Scientist: The target is bacterial holo-[acyl-carrier-protein] synthase: MILGIGTDILEIKRIKKVFNSEKKLSRIFTEKEIFKSKGKIESLAGYFSSKESFSKALGTGIGEISFKDIEIKNTSLGKPYIKSEKLDKKIKEVFETKNNKVHLSITHSKEYVVTMVIIEGEYK

The starting nanobody is: QVQLQESGGGLVQAGGSLRLSCAASGSVSSFFIAGWYRQAPGKQREFVAISIEELITYAGSVKGRFTISRDNAKNTVYLQMNSLEPEDTAVYYCNVDLDGVKYWGQGTQVTVSA

Here is the predicted structure of the unmutated complex.
Amino acid sequence: MILGIGTDILEIKRIKKVFNSEKKLSRIFTEKEIFKSKGKIESLAGYFSSKESFSKALGTGIGEISFKDIEIKNTSLGKPYIKSEKLDKKIKEVFETKNNKVHLSITHSKEYVVTMVIIEGEYK
Amino acid sequence: QVQLQESGGGLVQAGGSLRLSCAASGSVSSFFIAGWYRQAPGKQREFVAISIEELITYAGSVKGRFTISRDNAKNTVYLQMNSLEPEDTAVYYCNVDLDGVKYWGQGTQVTVSA
Repeated sequence: MILGIGTDILEIKRIKKVFNSEKKLSRIFTEKEIFKSKGKIESLAGYFSSKESFSKALGTGIGEISFKDIEIKNTSLGKPYIKSEKLDKKIKEVFETKNNKVHLSITHSKEYVVTMVIIEGEYK
Repeated sequence: QVQLQESGGGLVQAGGSLRLSCAASGSVSSFFIAGWYRQAPGKQREFVAISIEELITYAGSVKGRFTISRDNAKNTVYLQMNSLEPEDTAVYYCNVDLDGVKYWGQGTQVTVSA
């Protein structure tokens, strides 16, 4: 069943303005995310928007779960996803569920990125 | 070293307004990330608003009623709370990131009566 849904829309140029140094980038993004972006601001904007969508889907926001804990990963075919033991434990704690799955979709134009996260699971 | 002091809480009737302040003391520069969270009795602490410089996000339940702002010269972050409802009753906490270190305030009580 669906436990939570989060969406986010973000103007890409605002990401460039805010994250204008490596120090600022490293507070929000993992080293892997920074490396995968290859300097492309739209990739970083997608990652940031995905973190926002996940935190909205979870409903607790950023706190015990940091921005860096919400790492956007890619499959061998390049499909983005969110998965880690820490996030799975948090989902189980918040919703009291088992067998959780996190779904992520990222799309963008030249100016905007839109993301959606769906958290699903089974009640214990 | 750095301490946060929330203020501005209190008792208010439904439909009223309050402005919360969170002032940082000690050897501080400007905030990069600042936010407000709240915890009602028997509930988990929940997100209210966060500011990463000009990037601002609100919880859906408060969007349009609450406004986060900051005064970097005073190392202070604000939460203007309008059209308050009994469901907004909670202890409100500020959270800031100063040079990669996160600090939490001790909280200020907001009580909204019908």

Where do they meet?

Colleague: In this conversation, structures and binding effects are inferred by computation, not observed. Numbering runs sequentially along each chain, with no antibody scheme. The site is mostly helical: the target's hydrophobic Val18, Phe19, Ile28, Phe48 and Phe67 lie among charged Arg14, Lys23, Lys24, Arg27 and Glu52, beside a loop spanning Gly59 to Gly63.

Scientist: What does p.Leu55Phe do in CDR2?

Colleague: The leucine rests against target Arg14, Val18 and Phe48. The mutant ranks worse, so the starting sequence remains the working design. Phenylalanine keeps those partners and adds target Ile15, so the contacts don't explain the decline.

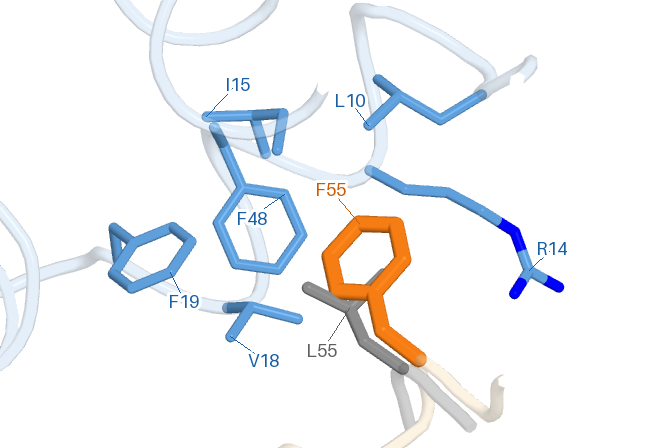
Binder p.Leu55Phe near target Arg14, Ile15, Val18 and Phe48, with the old side chain gray, the new orange and target residues blue. Here and below, any dashes link polar atoms that lie close in one sampled model; only those that persist from model to model count as bonds in the text.

Scientist: And p.Asp99Lys with p.Gly100Ser, in CDR3?

Colleague: Asp99 forms salt bridges with target Lys23 and Arg27, while Gly100 grazes Arg27. The calculation disfavors the pair. Both new residues only brush Arg27. Reversing the charge beside basic residues is the likely cost, though the substitutions aren't separated.

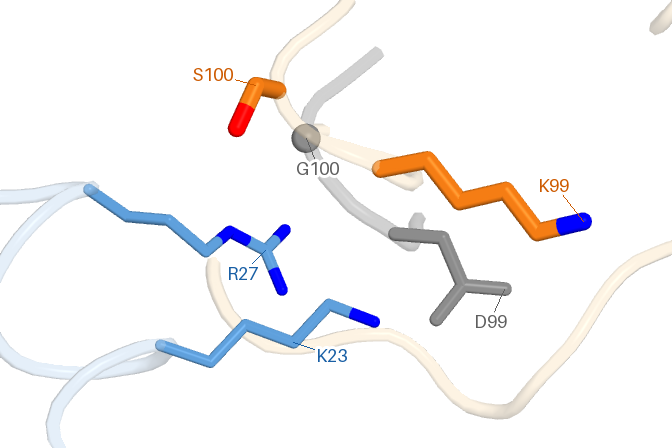
Binder p.Asp99Lys and p.Gly100Ser near target Lys23 and Arg27.

Scientist: What about p.Ile52Val with p.Ile56Thr, in CDR2?

Colleague: Ile52 touches target Phe48 and Phe67; Ile56 has no stable partner. This mutant ranks better and becomes the working design. Val52 keeps both rings and adds target Ile28, while Thr56 stays unengaged. Framework Gln44 and Phe47 gain hydrogen bonds to the target backbone at Val94 and Gly59, though some other contacts disappear. The nanobody may settle differently, but neither substitution can take sole credit.

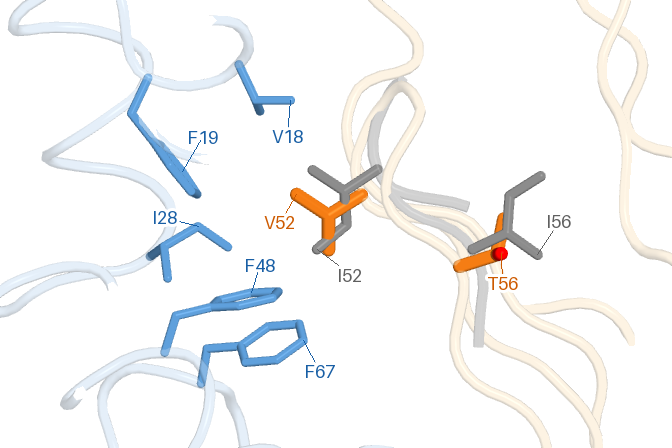
Binder p.Ile52Val and p.Ile56Thr with target Ile28, Phe48 and Phe67.

Scientist: How does p.Val52Pro fare with p.Leu55Phe?

Colleague: Val52 and Leu55 together cover target Arg14, Val18, Ile28, Phe48 and Phe67. The mutant ranks far worse and cannot be placed reliably on the target. Proline may distort CDR2, compounding a phenylalanine already disfavored alone.

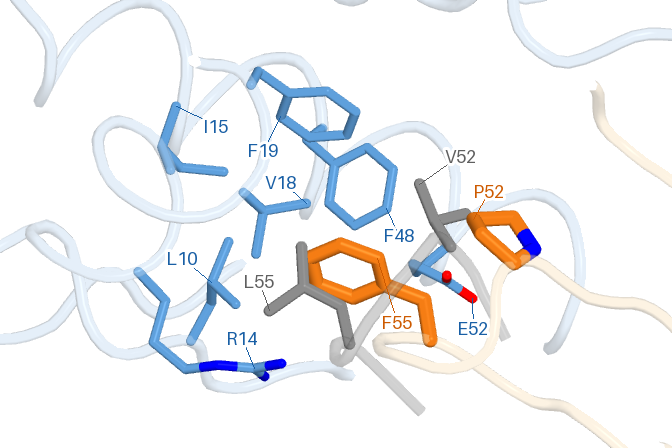
Binder p.Val52Pro and p.Leu55Phe near target Arg14, Val18 and Phe48.

Scientist: And p.Leu55Ile, where the leucine meets target Arg14, Val18 and Phe48?

Colleague: It ranks about the same, and leucine stays. Isoleucine holds those contacts and reaches target Leu10, suggesting that an aliphatic side chain of equal size fits comparably.

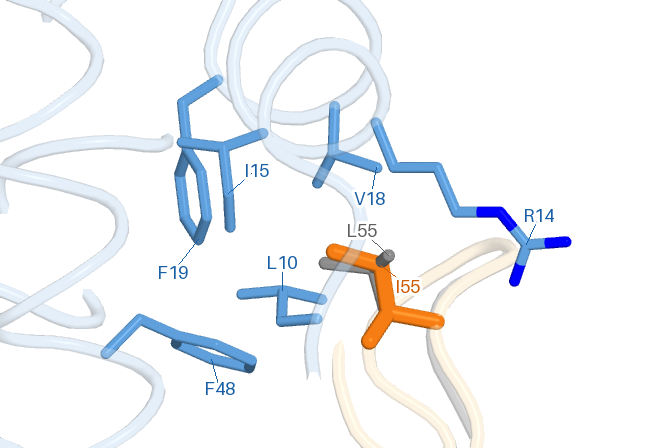
Binder p.Leu55Ile near target Leu10, Arg14, Val18 and Phe48.

Scientist: What happens with p.Phe32Leu in CDR1?

Colleague: The ring lies across target Val18, Phe19, Lys24, Arg27 and Ile28. The ranking is essentially unchanged, and phenylalanine is retained. Leucine touches only Arg27 and Ile28, so covering that part of the patch may be enough.

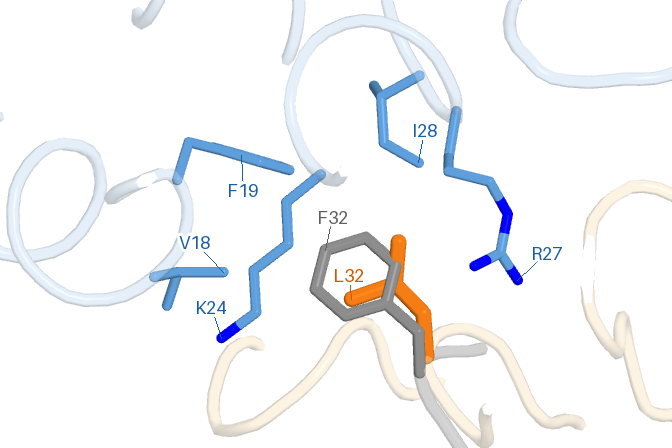
Binder p.Phe32Leu near target Phe19, Lys24, Arg27 and Ile28.

Scientist: What of p.Ala34Thr in CDR1 with p.Glu54Ser in CDR2?

Colleague: Ala34 makes no lasting contact. Glu54 forms salt bridges with target Arg14 and Lys17, touches Val18, and bonds to Arg14 through its own backbone. The pair is favored and joins the working design. Ser54 keeps only the backbone bond, Thr34 has no steady partner, and binder Phe47 gains contact with target Gly59. Those salt bridges appear dispensable, but the contacts don't clearly explain the gain.

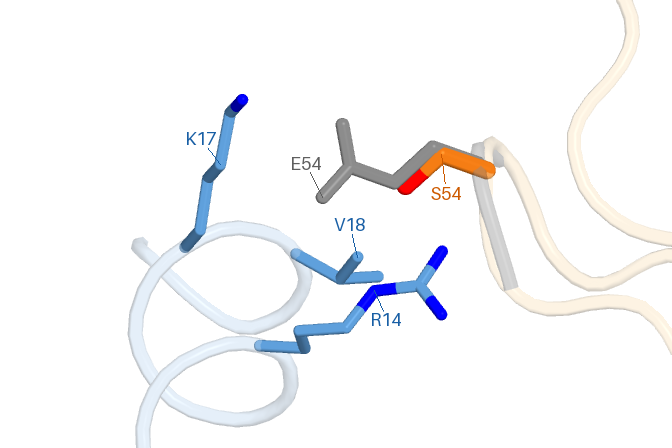
Binder p.Glu54Ser near target Arg14, Lys17 and Val18.

Scientist: And p.Phe32Ala with p.Ser54Tyr?

Colleague: Phe32 now covers target Phe19, Lys24, Arg27 and Ile28, and Ser54 has its backbone bond to target Arg14. This mutant ranks far worse, with no trustworthy docked arrangement. Alanine probably removes too much hydrophobic surface, although the bulky tyrosine could also interfere.

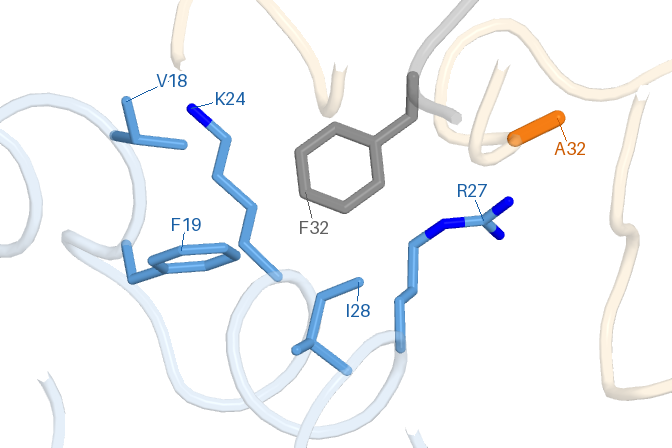
Binder p.Phe32Ala near target Phe19, Lys24, Arg27 and Ile28.

Scientist: How about p.Tyr58Phe in CDR2?

Colleague: The tyrosine only skims target Lys56. Removing its hydroxyl is disfavored. Phenylalanine skims Lys56 too, but contacts along the target loop rearrange, and binder Tyr37 loses its hydrogen bond to the backbone of target Ile62. The effect may be indirect.

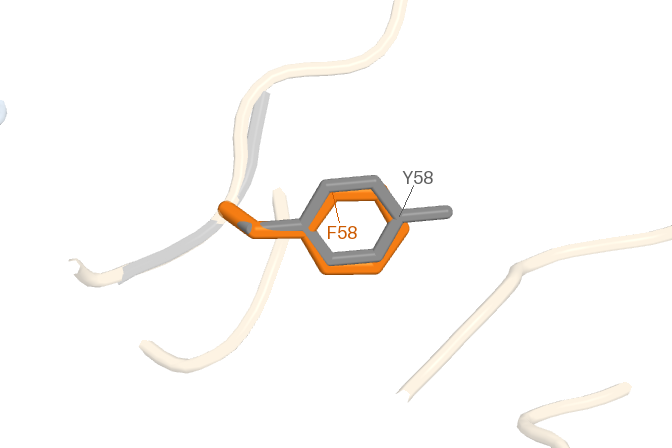
Binder p.Tyr58Phe, with no target residue close enough to draw.

Scientist: What does p.Leu55Val do to the leucine's seat on target Arg14, Val18 and Phe48?

Colleague: The mutant ranks far worse. Valine keeps Val18 and Phe48 but loses Arg14, and binder Tyr37 loses its bond to target Ile62. Since isoleucine is tolerated, insufficient reach is a likelier cause than branching near the backbone.

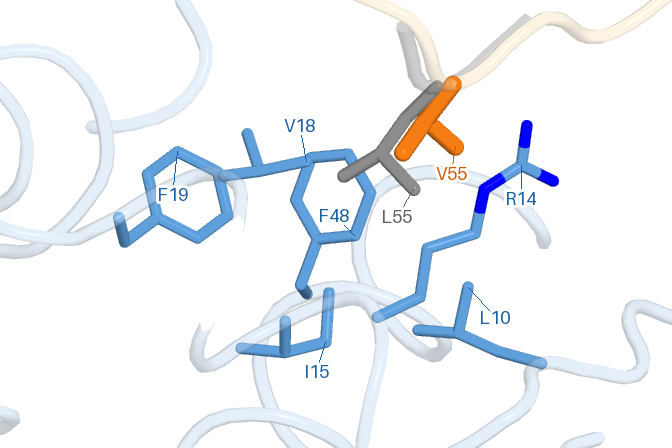
Binder p.Leu55Val near target Arg14, Val18 and Phe48.

Scientist: And p.Ile50His in CDR2?

Colleague: Ile50 touches only target Ile62. The calculation favors histidine, which enters the working design. It keeps Ile62, lies against target Phe67 and Glu52, and hydrogen-bonds to that glutamate, although binder Phe47 gives up some packing. A ring with polar nitrogens plausibly suits this boundary between hydrophobic surface and a carboxylate.

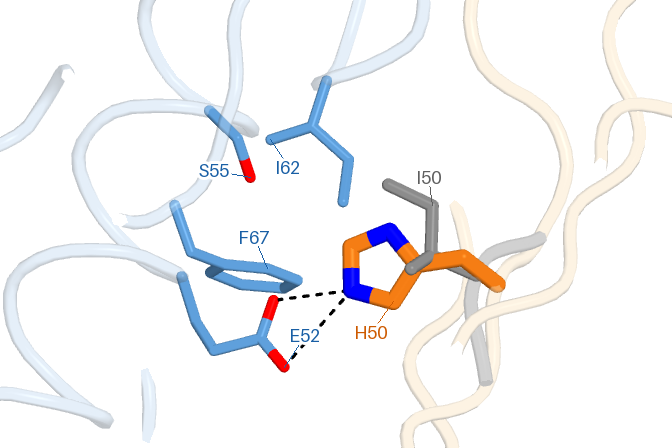
Binder p.Ile50His near target Glu52, Ile62 and Phe67.

Scientist: What about p.Glu53Thr, in the same loop?

Colleague: Glu53 leans on target Val18 and pairs with Lys24. The two versions rank about level, so glutamate stays. Threonine keeps Val18 without the salt bridge, suggesting that this charge pair adds little.

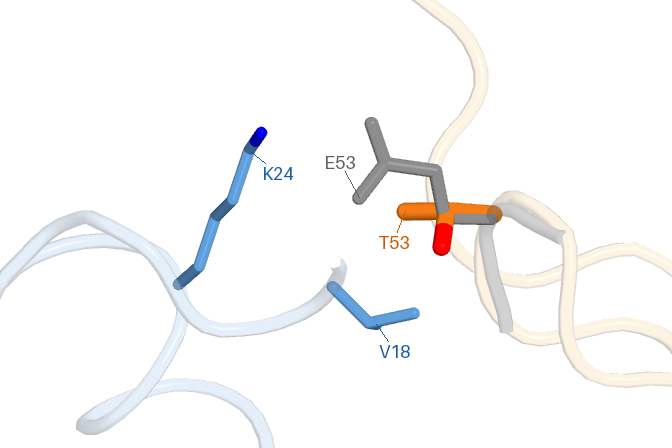
Binder p.Glu53Thr near target Val18 and Lys24.

Scientist: How does p.His50Asn do with p.Leu55Gly?

Colleague: His50 engages target Glu52, Ile62 and Phe67, and Leu55 meets target Arg14, Val18 and Phe48. The combination is strongly disfavored, and its placement is uncertain. Glycine removes a side chain and may loosen the loop, while asparagine lacks the ring's surface; either could contribute.

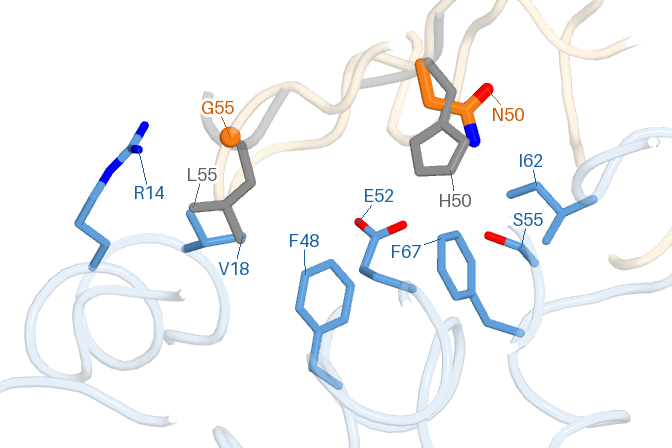
Binder p.His50Asn and p.Leu55Gly, laid onto the earlier design's pose, near target Arg14, Phe48, Glu52 and Phe67.

Scientist: And p.His50Ile with p.Asp97Glu?

Colleague: His50 has those same partners, while Asp97 in CDR3 holds target Arg27 by a salt bridge and a backbone hydrogen bond. The mutant ranks worse. Ile50 touches only target Ile62, and Glu97 keeps just the backbone bond. Undoing the histidine could account for this, so the longer acid's share is unclear.

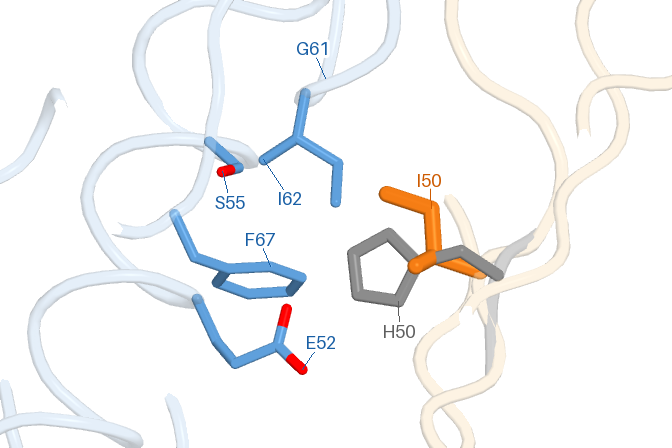
Binder p.His50Ile near target Glu52, Ile62 and Phe67.

Scientist: What if p.Asp97Tyr alone replaces that partner of target Arg27?

Colleague: It is disfavored. Tyrosine makes no persistent target contact, losing both the salt bridge and the backbone bond. A short acid seems better matched to this arginine.

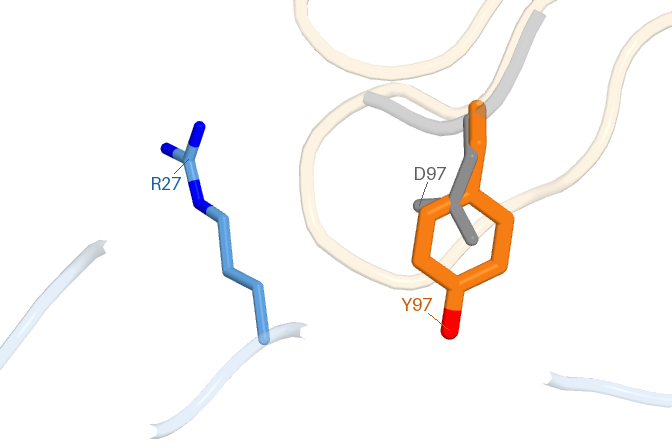
Binder p.Asp97Tyr near target Arg27.

Scientist: How about p.Phe32Val with p.Tyr58Met?

Colleague: Phe32 spans target Phe19, Lys24, Arg27 and Ile28, while Tyr58 grazes target Lys56. This pair ranks worse. Val32 reaches only Arg27, Met58 has no stable partner, and binder Glu53 loses its salt bridge to target Lys24. Unlike leucine, valine misses Ile28, which may matter, but changing Tyr58 can also be costly alone.

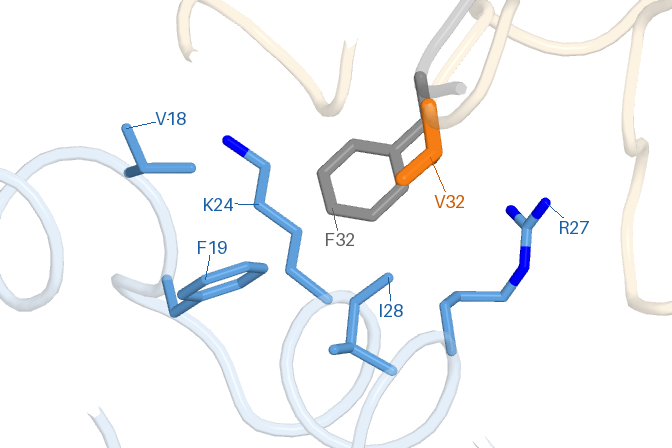
Binder p.Phe32Val near target Phe19, Lys24, Arg27 and Ile28.

Scientist: And p.Ile33Ser in CDR1?

Colleague: Ile33 nestles against target Ile28 and Phe67. Serine ranks far worse. It holds neither contact; binder Phe32 also loses target Phe19 and Lys24, and binder His50 loses target Phe67. The isoleucine probably both covers hydrophobic surface and positions its neighbors.

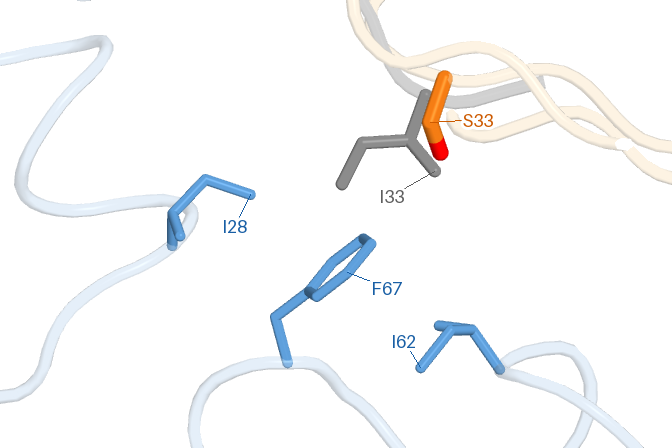
Binder p.Ile33Ser near target Ile28, Ile62 and Phe67.

Scientist: Which design is best overall?

Colleague: The one carrying p.Ala34Thr, p.Ile50His, p.Ile52Val, p.Glu54Ser and p.Ile56Thr. It ranks far better than the start, with a confidently predicted interface. Its sequence is: QVQLQESGGGLVQAGGSLRLSCAASGSVSSFFITGWYRQAPGKQREFVAHSVESLTTYAGSVKGRFTISRDNAKNTVYLQMNSLEPEDTAVYYCNVDLDGVKYWGQGTQVTVSA

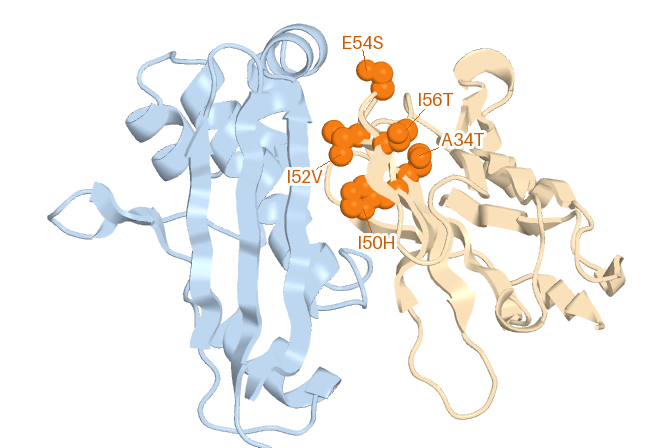
The whole final complex, target pale blue and binder pale orange, with side chains that differ from the start as orange spheres.

Scientist: So what does this target want from a binder?

Colleague: The predictions favor a hydrophobic center, with binder Phe32, Ile33, Val52 and Leu55 covering target Val18, Phe19, Ile28, Phe48 and Phe67. Size matters there: position 32 accepts phenylalanine or leucine, and position 55 leucine or isoleucine.

Around that center, they favor binder His50 against target Glu52, and binder Asp97 and probably Asp99 facing target Arg27 and Lys23. Salt bridges from binder positions 53 and 54 appear optional. The framework contributes too, with Tyr37, Phe47 and Trp104 lining the target's glycine-rich loop and Gln44 reaching target Val94.

In the binder, the predictions argue against serine at 33, valine or phenylalanine at 55, tyrosine at 97 and removing the Tyr58 hydroxyl. Small residues at 32, proline at 52 and lysine at 99 also look unfavorable, though that evidence comes only from paired substitutions.